# Side-chain mutations in a minibinder against a cyanobacterial winged helix-turn-helix protein

The surface covered by the binder ran from an arginine-rich helical region, along a loop, to a helix bearing tryptophan, alanine and leucine. It belonged to a winged helix-turn-helix domain-containing protein from Cyanophyceae, and the binder was a helical miniprotein of 87 residues. All structures and effects on binding were computed, not measured.

Target sequence: MAGVYKIEISESEAKLKELLRKEKTGSGKERIQVLYLLKTKKAKTVTEAAEMLGRNRVTVQDWLGKYRQGGLEKLLSKKVSTGRPRKVPQWAEKALEKR

Starting binder sequence: SREMREVNRLVDAAQDEIVDGIDEAPEPHAFYVRVLRRLFARIRALGLITDEEFRYLVAMAEEDDSDLYDFMFRILRAQAAEAIRRR

Each design was made from, and compared with, the baseline, meaning the best binder up to that point. Mutated positions always refer to the binder.

## D to F at position 70

Here D to F at position 70 lowered predicted binding. The aspartate had formed a salt bridge with target R55 and a hydrogen bond to the backbone of N56. Phenylalanine could supply neither, which may explain why the variant could not be placed reliably.

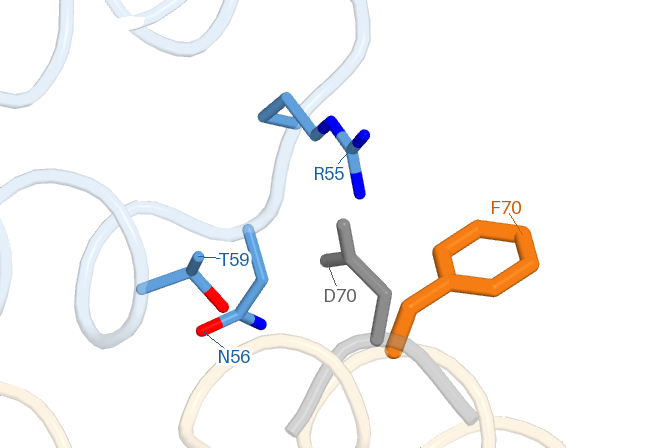
D to F at position 70 beside target R55, N56 and T59, with the old side chain gray, the new one orange and target residues blue. In every panel, a dashed line is a polar contact in that particular model; only those that persist from model to model count as bonds in the text.

## Q to D at position 15

Of the baseline and the design with Q to D at position 15, the better predicted binder was the baseline. Glutamine had hydrogen-bonded to target N56 and R57 and rested against R57 and V58. The variant's placement was uncertain, but aspartate may have been too short, despite a charge suited to arginine.

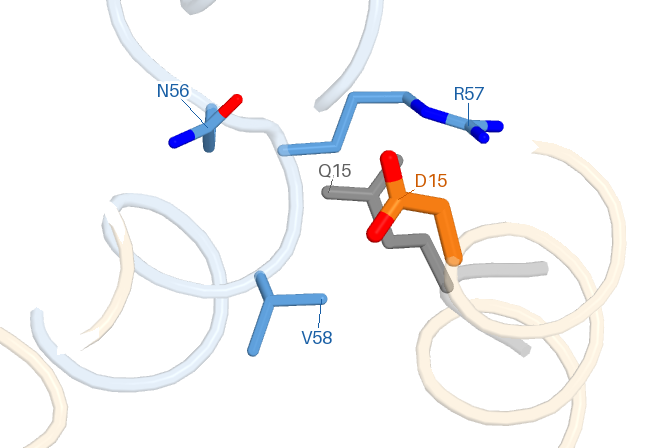
Q to D at position 15, with target N56, R57 and V58.

## Q to Y at position 15, Y to L at 56 and L to H at 68

Together, these mutations amounted to a predicted downgrade. They replaced the glutamine bonded to target N56 and R57, a tyrosine lying against target P89 and W91, and a leucine covering the target loop from G83 to P85. No dependable complex emerged, and no single mutation could be blamed.

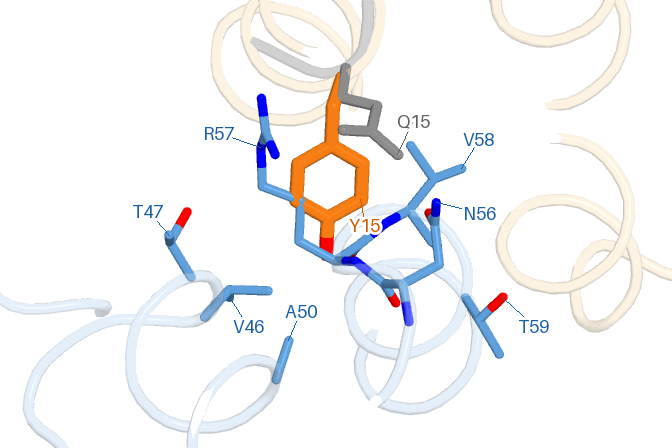
Q to Y at position 15, with the variant superimposed on the earlier pose near target N56, R57 and V58.

## Y to I at position 32

Mutating Y to I at position 32 raised predicted binding, and this design became the baseline. Tyrosine had touched target V58 and D62, whereas isoleucine made no lasting contact. Several polar interactions also disappeared, including the salt bridge from binder D12 to target R57, so the contacts did not explain the gain.

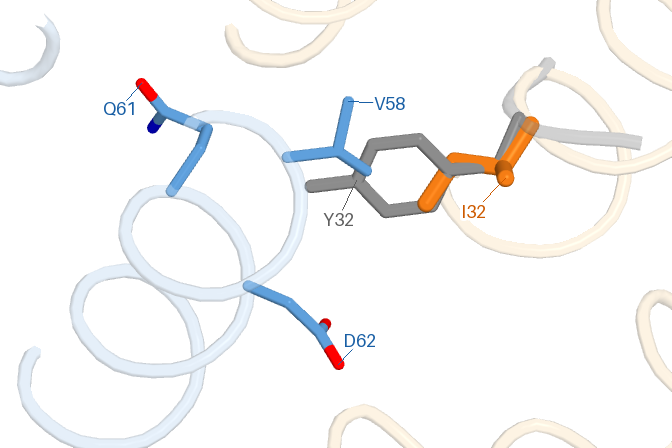
Y to I at position 32, with target V58, Q61 and D62.

## S to A at position 66

Between the baseline and the design with S to A at position 66, the prediction favored neither. Alanine lost serine's hydrogen bond to target W63, but kept the backbone bond to T59 and lay against T59 and D62. The hydroxyl appeared dispensable, although serine was retained.

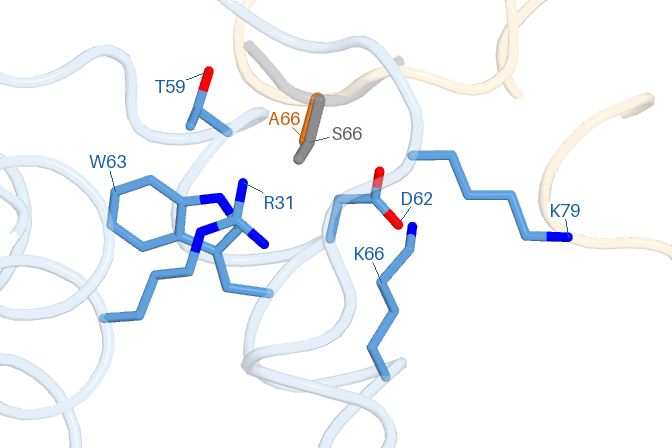
S to A at position 66, with target T59, D62 and W63.

## Q to D at position 15, with I32 present

On the newer baseline, Q to D at position 15 was a large downgrade to predicted binding. Glutamine had bonded to target R57 and contacted V58, and its replacement again left the pose unresolved. Reach and hydrogen-bond geometry probably mattered more here than negative charge.

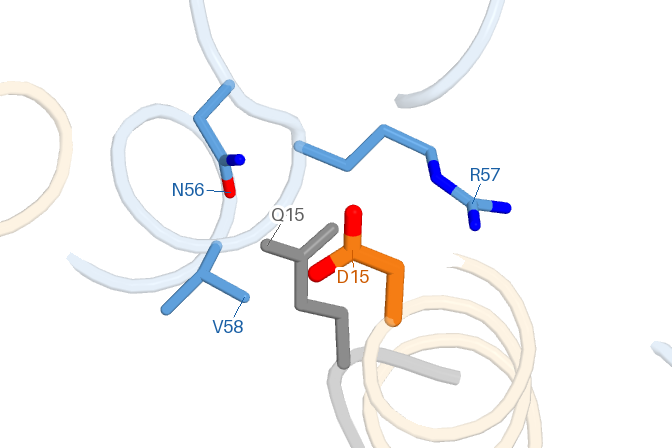
Q to D at position 15, beside target N56, R57 and V58.

## E to M at position 53, A to R at 59 and I to L at 75

These mutations jointly raised predicted binding, and all were carried forward. Methionine lay against target W91 as glutamate had, leucine kept isoleucine's contacts with target W91, A92 and L96, and neither residue at position 59 engaged the target consistently. Elsewhere, binder D70 gained a hydrogen bond to target T59, and binder F73 reached target V58. A better nonpolar fit around the tryptophan was plausible, but no mutation was tested alone.

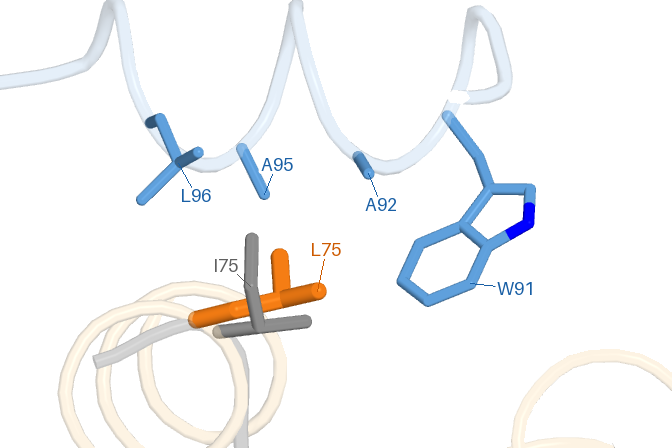
I to L at position 75, with target W91, A92, A95 and L96.

## F to H at position 73

Of the baseline and the design with F to H at position 73, the baseline was by far the better predicted binder. Phenylalanine had covered target N56 and V58, while histidine held no stable contact. The smaller, more polar ring was probably a poor partner for the valine.

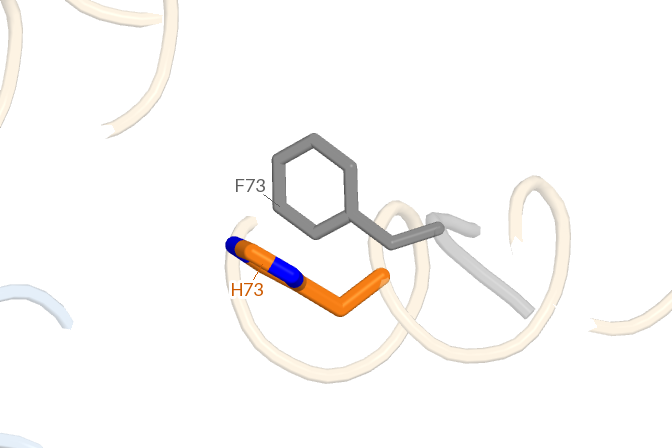
F to H at position 73, with the old binder superimposed on the new pose and no target residue near enough to draw.

## E to M at position 52

E to M at position 52 counted as a downgrade to modelled binding. Glutamate had only grazed target W91, and methionine settled against it. That added contact brought no benefit and left the loss unexplained.

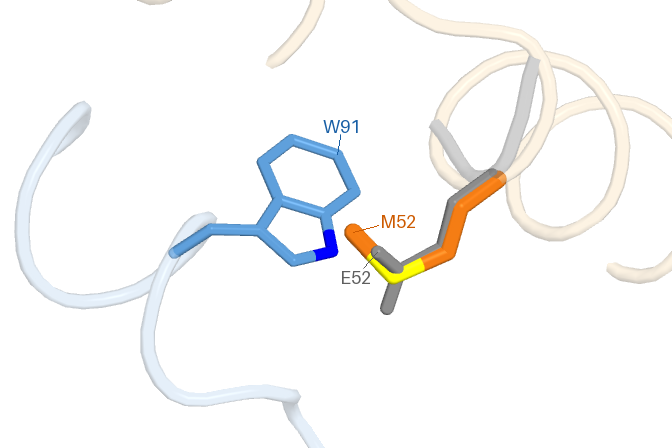
E to M at position 52, with target W91.

## Q to Y at position 15, I to R at 22 and L to D at 68

This combination sharply lowered predicted binding and gave no trustworthy pose. It removed the glutamine bonded to target R57, and put charges where isoleucine had met target Q61 and leucine had met target R84 and P85. Any of these could have contributed.

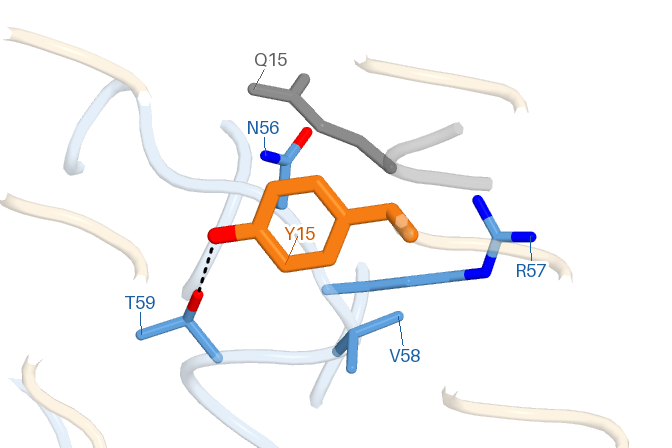
Q to Y at position 15, with target N56, R57, V58 and T59.

## D to L at position 67

Between the baseline and the design with D to L at position 67, the stronger predicted binder was the baseline. Leucine exchanged a salt bridge with target R31 for contact with W63 and G83, and binder D70 lost its bond to target T59. Nonpolar contact apparently could not replace the charge pair.

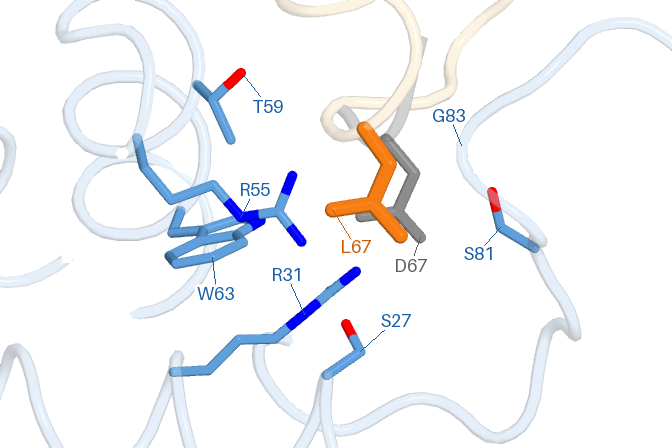
D to L at position 67, with target R31, W63 and G83.

## L to H at position 68

L to H at position 68 was neutral for predicted binding and was not kept. Leucine had rested on target R84 and P85, whereas histidine contacted and hydrogen-bonded to target R86. One hold on the loop seemed to substitute for another.

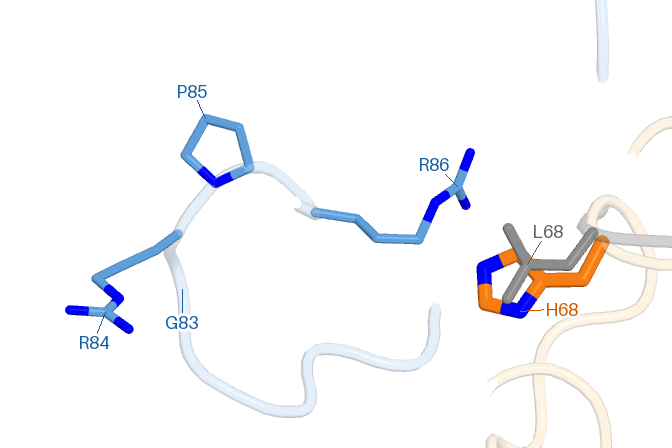
L to H at position 68, with target G83, R84, P85 and R86.

## M to V at position 53

Here M to V at position 53 reduced predicted binding. Both residues touched target W91, but with valine the binder lost the contacts of its D70 with target T59 and its F73 with target V58, while gaining others. The short, branched side chain may have shifted how the binder sat.

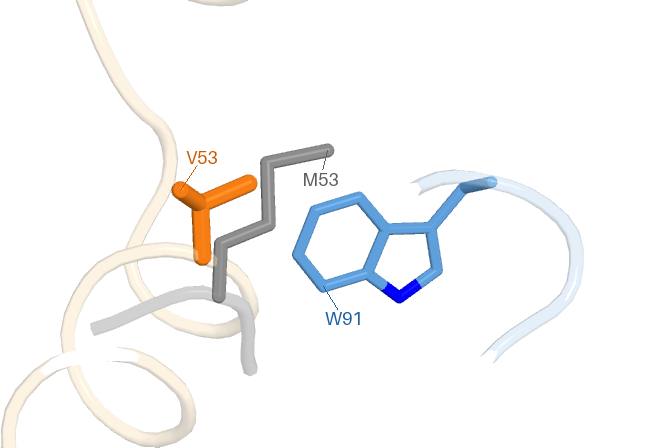
M to V at position 53, with target W91.

## V to T at position 19

Of the baseline and the design with V to T at position 19, the baseline was expected to bind better. Valine had pressed against target R57 and Q61, which threonine only brushed. Since the two are similar in size, the loss suggested a preference for a methyl group over a hydroxyl.

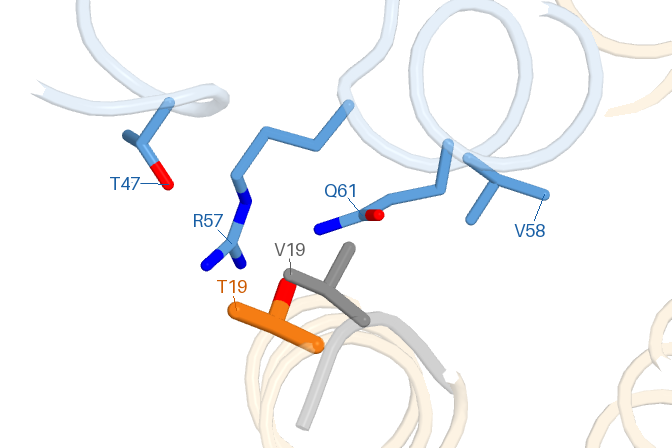
V to T at position 19, with target T47, R57, V58 and Q61.

## Y to F at position 56

Y to F at position 56 was a neutral mutation in the prediction, and tyrosine stayed. Phenylalanine gave up the hydrogen bond to the backbone of target K87, kept contact with P89 and W91, and added P85. The ring therefore seemed more important than its hydroxyl.

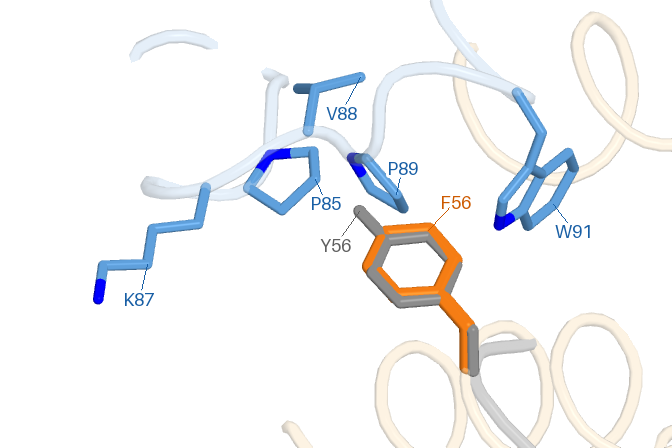
Y to F at position 56, with target P85, K87, P89 and W91.

## I to Y at position 22

I to Y at position 22 greatly raised predicted binding and was adopted. Isoleucine had reached only target Q61, whereas tyrosine extended across Q61, D62 and G65 and hydrogen-bonded to D62. Glycine's lack of a side chain probably left room on the target helix for the broad ring.

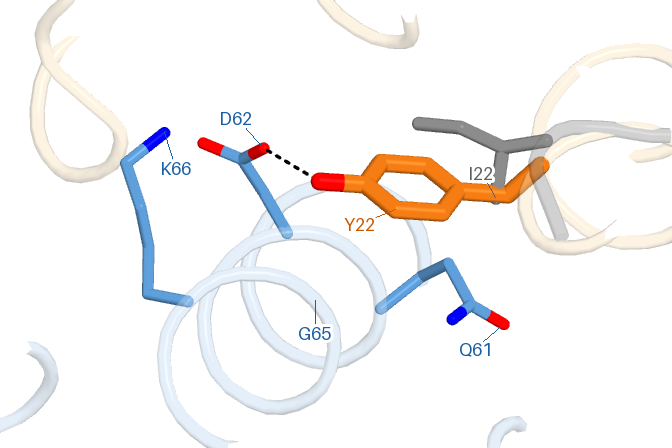
I to Y at position 22, with target Q61, D62, G65 and K66.

## D to E at position 12

Between the baseline and the design with D to E at position 12, neither was the better predicted binder, so aspartate remained. Glutamate preserved the backbone hydrogen bond to target R57 and added a salt bridge. This may have offered little because binder D16 already paired with that arginine.

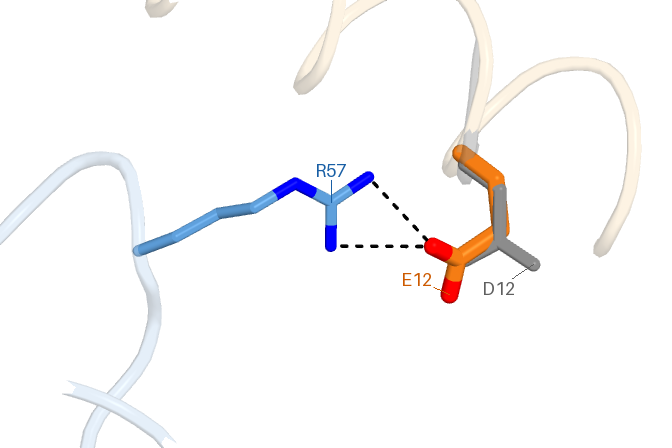
D to E at position 12, with target R57.

## The best design and the target's preferences

The best design carried Y to I at position 32, E to M at 53, A to R at 59, I to L at 75 and I to Y at 22. It was predicted to bind far better than the starting binder, through a confidently modelled interface.

Final binder sequence: SREMREVNRLVDAAQDEIVDGYDEAPEPHAFIVRVLRRLFARIRALGLITDEMFRYLVRMAEEDDSDLYDFMFRLLRAQAAEAIRRR

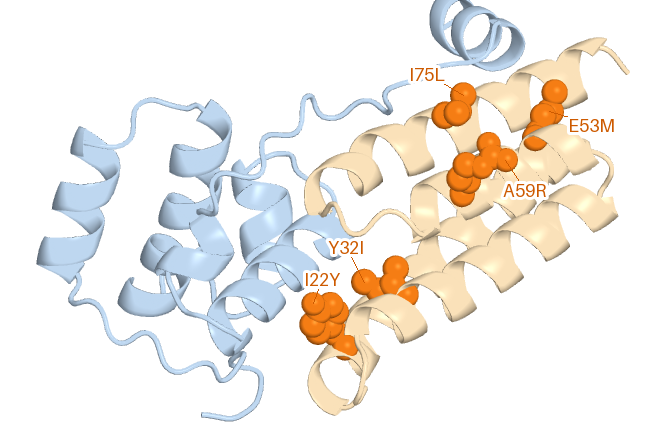
The final complex, with the target pale blue, the binder pale orange and side chains that differ from the start as orange spheres.

Against the target's basic region, the predictions favored aspartates at binder positions 67 and 70, paired with target R31 and R55, and glutamine at 15 beside target R57. Nearby they favored nonpolar valine at 19 and phenylalanine at 73, and especially tyrosine at 22. Isoleucine was preferred to tyrosine at 32 for reasons the contacts did not reveal. Around target W91, the favored arrangement combined methionine at 53, an aromatic ring at 56 and leucine at 75, although the leucine's own contribution was never isolated.

The predictions argued against replacing the aspartates at 67 and 70 with hydrophobic residues, shortening the side chains at 15 and 53, adding polarity at 19 and 73, or placing methionine at 52. Binder positions 12, 56, 66 and 68 each tolerated the single substitution tried, without predicted gain.